The target is a TNase-like domain-containing protein from Burkholderiales.

Target sequence: MIEAALLCLVVGISDGDTIKVRCADQPQKVIRLAEIDAPEKAQAFGQRSKEMLSTLCFKKQAEIRPSTRDRYGRTVARVICTGTDANAAMVRSGMAWAYTRYLTDPKIQAMEIVAHRERLGLWADANPVPPWEWRKSHSKRS

Starting minibinder sequence: MPEEFDENNPETQELYRKVFKRLKKLAENNPEFVDRLLEAIEKSENPVEFMKELMKILEELEEAEKKEKKR

Co-folded model of the target and the binder:
Amino acid sequence: MIEAALLCLVVGISDGDTIKVRCADQPQKVIRLAEIDAPEKAQAFGQRSKEMLSTLCFKKQAEIRPSTRDRYGRTVARVICTGTDANAAMVRSGMAWAYTRYLTDPKIQAMEIVAHRERLGLWADANPVPPWEWRKSHSKRS
Amino acid sequence: MPEEFDENNPETQELYRKVFKRLKKLAENNPEFVDRLLEAIEKSENPVEFMKELMKILEELEEAEKKEKKR
């Protein structure tokens, strides 16, 4: 089943792959940007990643194209902020990694190759640590 | 409704992994093809068209490497 796209106002940026939106009269909800993984807030490039997503989306109307929900109940979606594909832009600028267990949009992976070759954002670091590896080192309680 | 056959199709996922693994390697050695990737990203309307363009780029990188080796 294909969920319908929603037009929402971006009312908060939690980090480089997570936003809060308000859609019409609905309570605020959390959107996880699909197929990318941004540095954690405490990780190198975490604040810059959050700032990039804020520049793209904060206080703007966004088209939310949901695909699934994650294990925390967040809507996982492609997010278009005033005509800009935020998921793609985050990877293309080197502010997030392309990430998925299975690939549904190969353009995201291709944009990571470009950002890496151009040494943009996090790719300027000689040994960047992916967020999923960083979390393993910093979230051992579960 | 047609479902995402590529979500549950291990052959499709394996093809994607192979193509991108090879493309990453060749892109490191062939910077002129980064512009080709950008062009394909902008022009392709769906994943199938995009993957076809990537396969074409991969074939061209292999041909270019053969010519360099012949030199």

Every structure and outcome described here was computed, and no binding was measured.

The first mutant, L37S + F50M, made the modelled interface deteriorate sharply. In the starting design, binder L37 in helix 2 lay against target I113 and V114, while F50 in helix 3 covered target P106, K107 and A110. The mutant could not be placed reliably on the target. Trading a leucine for a small polar residue and a ring for a flexible chain may have weakened both patches, but the effects could not be separated.

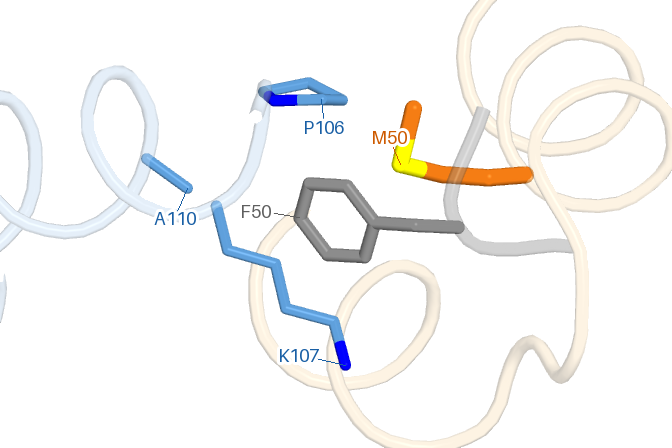
F50M beside target P106, K107 and A110, with the old side chain gray, the new one orange and target residues blue. In every panel, a dashed line is a polar contact in that particular model; the text counts only contacts that most of the models share.

With F20Y, the modelled interface held about level. The phenylalanine in helix 1 had reached target L103, P106, Q109, A110 and I113, whereas tyrosine met T100, L103 and Q109 in a shifted pose. Binder Q13 lost its hydrogen bond to the backbone of target L103, K24 left target I113, and L37 left target V114. The added hydroxyl apparently favored a different fit of similar quality, and the starting design remained the running best.

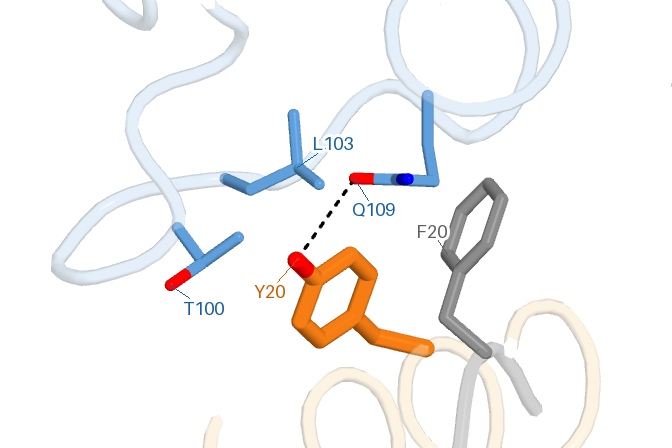
F20Y near target T100, L103 and Q109, with the old binder laid onto the new pose.

The modelled interface deteriorated with L38F + S44E. Leucine 38 in helix 2 had rested on target V114, but phenylalanine only grazed target R92. In the following binder loop, glutamate kept the backbone hydrogen bond that serine had made to target K107. The lost hydrophobic contact was a plausible cause, although neither edit was tested alone.

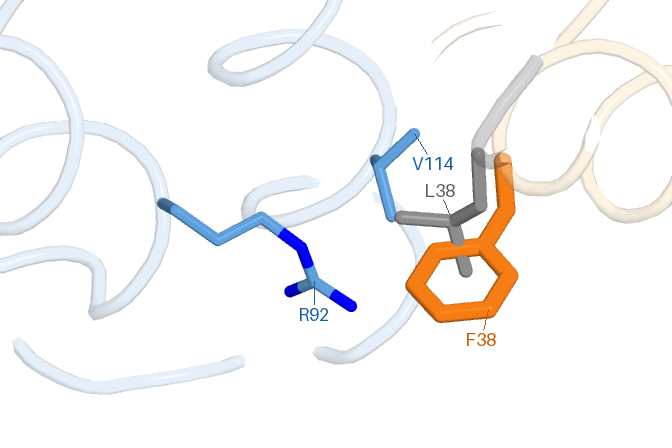
L38F with target R92 and V114.

M1N left the modelled interface essentially unchanged. Neither methionine nor asparagine at the binder's amino terminus made lasting contact with the target, so their difference in polarity probably had little to act on.

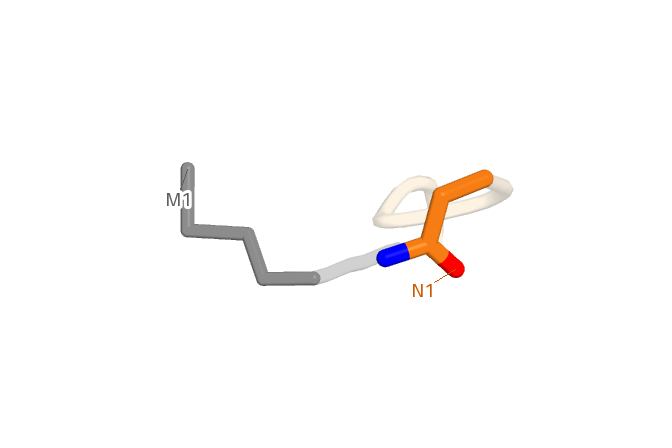
M1N, with the old binder laid onto the new pose and no target residue close enough to draw.

E7A likewise made no real difference to the modelled interface. This glutamate in the binder's opening loop had only brushed target T104, and alanine made no stable contact. The charge seemed dispensable.

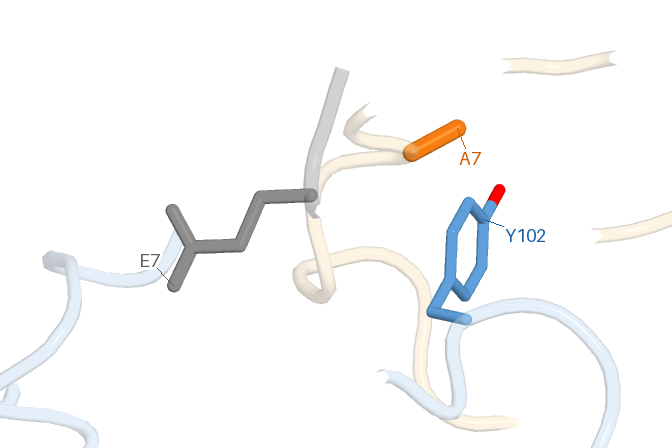
E7A near target Y102, with the old binder laid onto the new pose.

After S44A, the modelled interface was again much the same. Alanine preserved the hydrogen bond to target K107, as glutamate had. Because the bond came from the binder's backbone, it did not require the serine hydroxyl.

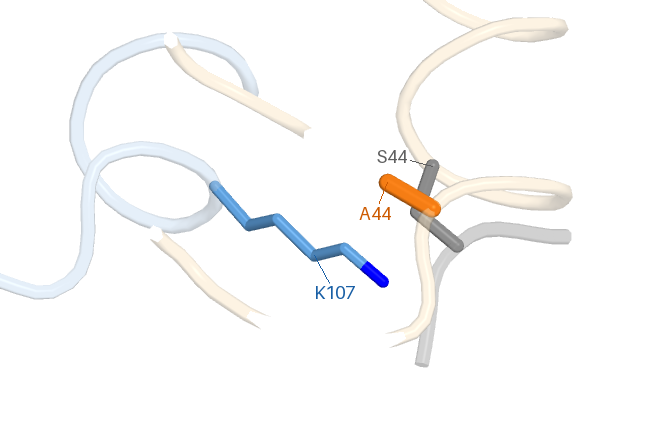
S44A beside target K107.

E7R + S44D + F50Y caused the modelled interface to deteriorate. Arginine 7 skimmed target T104 just as glutamate had, and tyrosine 50 still covered target P106, K107 and A110. Aspartate 44, however, lost the backbone hydrogen bond to target K107, despite carrying a charge complementary to lysine. Binder Q13 also lost its bond to target L103. These losses may have mattered, but no single edit could be blamed.

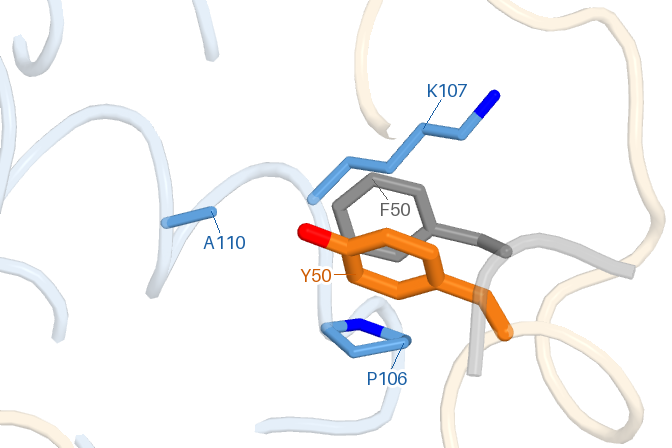
F50Y against target P106, K107 and A110.

A steep deterioration of the modelled interface followed F20M + L37R. Binder F20 and L37 had both leaned on target I113, within a largely nonpolar patch, and the mutant had no dependable pose. Burying arginine's charge there would be costly, and methionine may have filled the ring's space poorly.

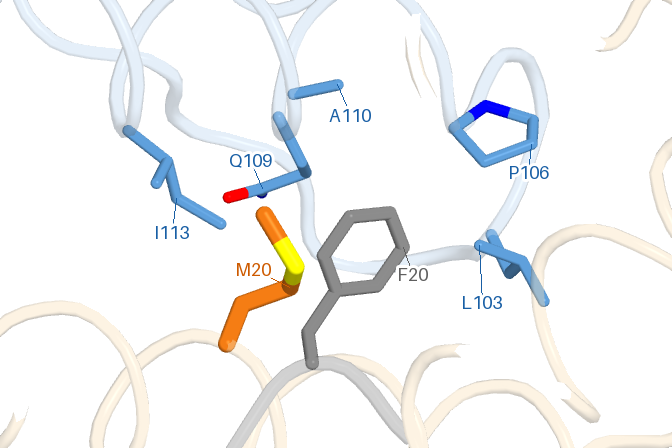
F20M with target L103, P106, Q109, A110 and I113.

Y16F + K24I + L37F also made the modelled interface deteriorate severely. Binder Y16 and K24, both in helix 1, had touched target L103 and I113 respectively, and L37 had met target I113 and V114. No trustworthy pose emerged, although every edit increased hydrophobicity. Position 37 had now been changed in three badly affected mutants, which suggested a need for leucine's shape, though other edits always accompanied it.

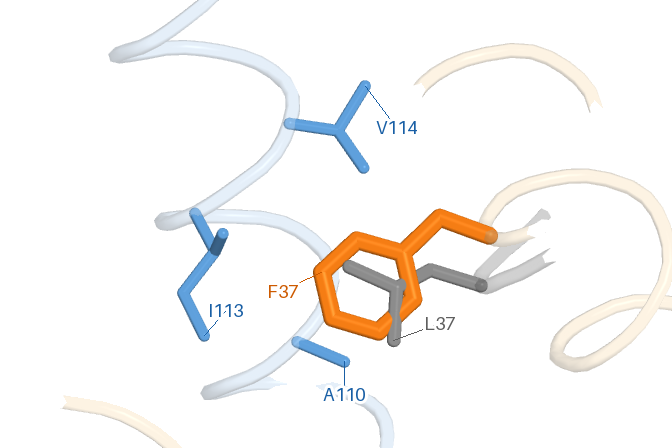
L37F beside target A110, I113 and V114.

Q13L improved the modelled interface. Glutamine in helix 1 had hydrogen-bonded to the backbone of target L103, whereas leucine packed against that residue, and binder E7 and T12 settled against it too. Nonpolar cover for this target loop was apparently worth more than an exposed hydrogen bond competing with water. This mutant became the running best.

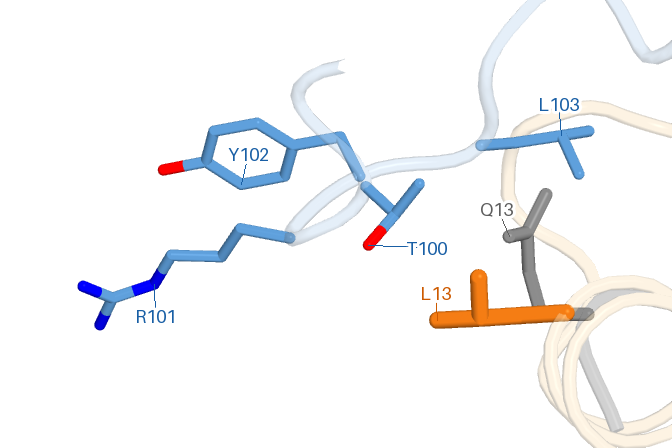
Q13L next to target T100, R101, Y102 and L103.

On that background, the modelled interface deteriorated drastically with I41F. Isoleucine in helix 2 had packed against target A110 and M111 while its backbone hydrogen-bonded to target K107. With phenylalanine, the binder's placement became uncertain. Since this edit came alone, it pointed directly to position 41, where a larger, rigid ring probably could not fit between the helices.

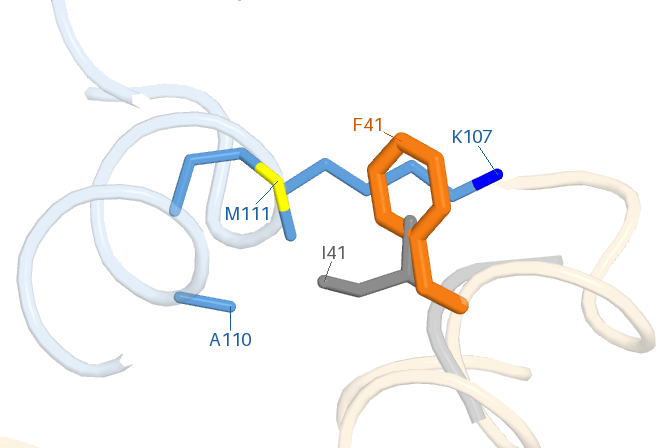
I41F with target K107, A110 and M111.

The mutant E7P + L13Q + F20L gave a modelled interface that had deteriorated from the running best. Binder positions 7 and 13 went from packing on target L103 to making only glancing contacts with that loop, and binder T12 lost its hold as well. Leucine 20 kept target Q109, A110 and I113 but missed P106. Reversing the helpful edit at position 13 could have explained the decline, leaving the worth of leucine 20 unsettled.

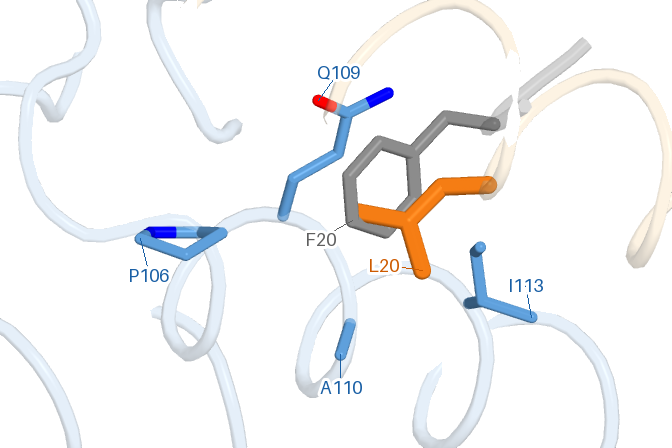
F20L with target P106, Q109, A110 and I113.

The modelled interface improved with Y16M + K24H + L38I. Methionine 16 stayed on target L103 but gave up the contact with P106 that tyrosine made in the running best. Histidine 24 kept target I113 while losing the lysine's salt bridge to target E112, and isoleucine 38 retained target V114. Elsewhere, binder A27 gained target R117, E7 left target L103, and V34 left target V114. These contacts did not readily explain the gain, and all three edits entered the running best together.

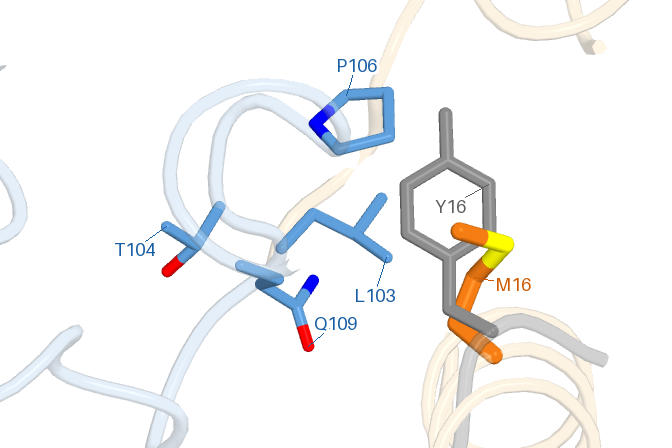
Y16M near target L103, T104, P106 and Q109.

With K21N + P47D, the modelled interface deteriorated. Binder position 21 in helix 1 made no consistent contact before or after. Proline 47 in helix 3 had rested on target P106, whereas aspartate brought a negative charge close to target D105. Binder F20 also lost target A110, and A27 lost target R117. Repulsion in place of nonpolar packing was the likeliest explanation, though P47D was not isolated.

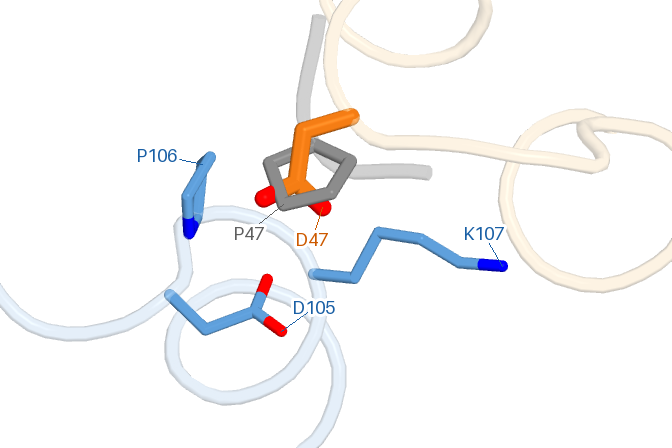
P47D beside target D105, P106 and K107.

Deterioration of the modelled interface also came with L13F + V34T + F50L. Leucine 13 had packed on target Y102 and L103, but phenylalanine scarcely reached L103. Valine 34 in helix 2 had rested on target R117, while the more polar threonine only skirted V114, R117 and E118. Leucine 50 kept target P106 and K107 but lost A110. Packing thus loosened at every edited site, seemingly outweighing new contacts of binder M16 with target P106 and I41 with target K107.

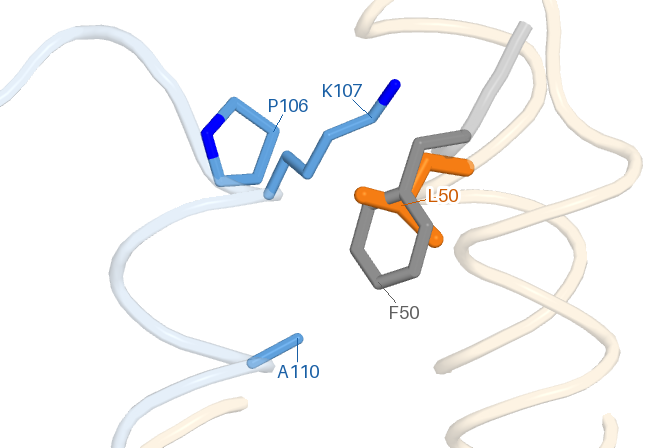
F50L with target P106, K107 and A110.

A27L neither improved the modelled interface nor made it appreciably worse. Alanine in helix 1 had packed on target R117, while the larger leucine made only slight contact with I113 and R117. Binder H24 gained target H116 as L37 lost target I113. The changes may have offset one another, and the edit was not kept at this point.

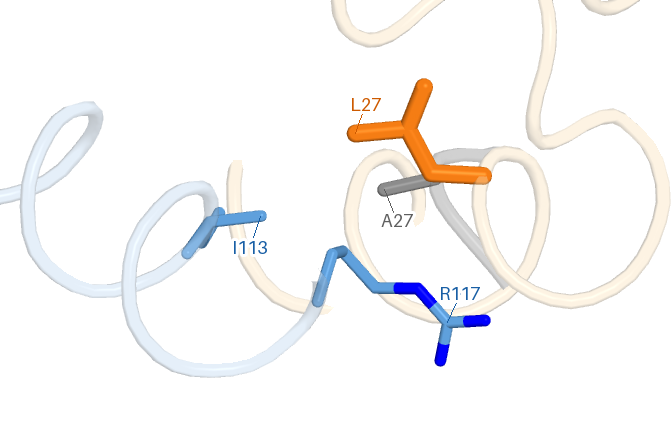
A27L near target I113 and R117.

Under F20I, the modelled interface deteriorated. Phenylalanine had covered target P106, Q109, A110 and I113, but isoleucine lay toward L103, T104, P106 and Q109 in a shifted pose. Binder L13, M16 and L23 gained target T104, P106 and Q109 respectively, while L13 and M16 left target L103 and H24 left target I113. Tyrosine had moved the pose without a penalty in an earlier background, so movement alone was an insufficient explanation. Isoleucine's branching close to the backbone may have suited this helical site poorly.

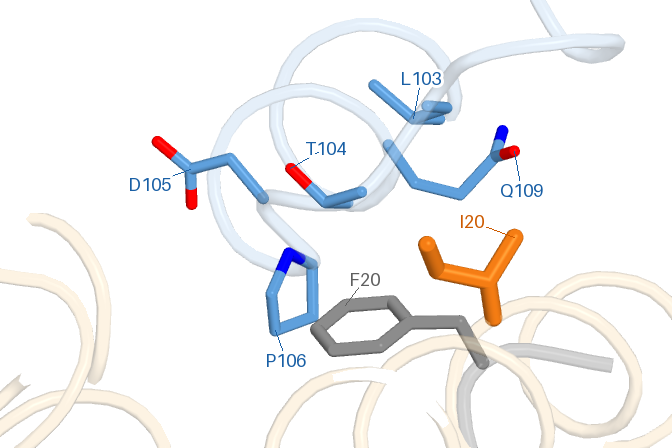
F20I with target L103, T104, D105, P106 and Q109, the old binder laid onto the new pose.

F20L + A27L improved the modelled interface. Leucine 20 preserved the phenylalanine's contacts with target P106, Q109, A110 and I113, and leucine 27 packed on target R117 as alanine had. Binder H24 gained a hydrogen bond to target H116. Binder L13 and M16 moved from target L103 to T104 and P106 respectively, and L37 lost target A110. Because A27L alone had been neutral, the smaller side chain at position 20 probably contributed, perhaps by letting helix 1 settle differently, though it may have needed L27. Both edits were carried forward.

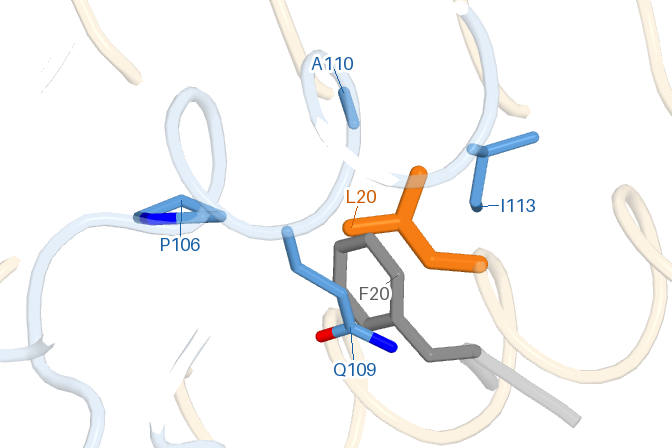
F20L against target P106, Q109, A110 and I113.

This mutant was the overall best, carrying Q13->L + Y16->M + F20->L + K24->H + A27->L + L38->I. Its modelled interface was confidently predicted and greatly improved over the start.

Final sequence: MPEEFDENNPETLELMRKVLKRLHKLLENNPEFVDRLIEAIEKSENPVEFMKELMKILEELEEAEKKEKKR

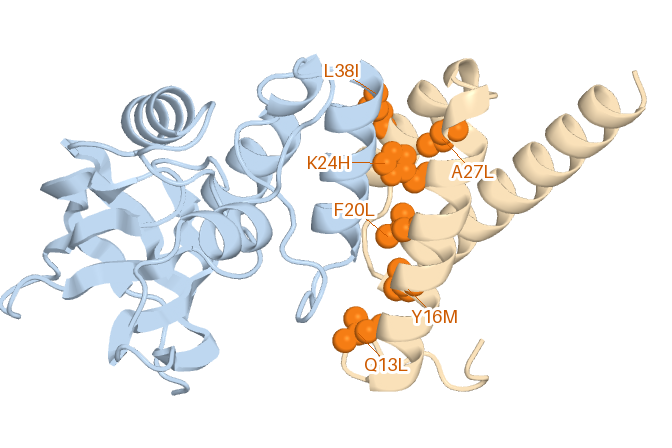
The final complex, with the target pale blue, the binder pale orange and side chains that differ from the start shown as orange spheres.

For this target, the predictions favored closely fitted nonpolar side chains along the surface from P106 to R117. Binder L20, L37, I41 and F50 carried the center, covering target P106, A110, M111, I113 and V114, with backbone hydrogen bonds from positions 41 and 44 to target K107. Leucine or isoleucine at binder position 38 suited target V114, and L27 and V34 suited target R117, whose long side chain offers nonpolar surface. At the edges, the models favored leucine at position 13 by the target's L103–T104 loop, and accommodated methionine at 16 and histidine at 24, the latter bonding to target H116.

The predictions argued most directly against phenylalanine at binder position 41 and isoleucine at 20. With less certainty, since the edits came in groups, they disfavored replacing L37 or F50, adding rings at 13 or 38, and placing threonine at 34 or aspartate at 44 or 47. Shape appeared to matter as much as hydrophobicity, and added bulk alone was no route to better predicted binding.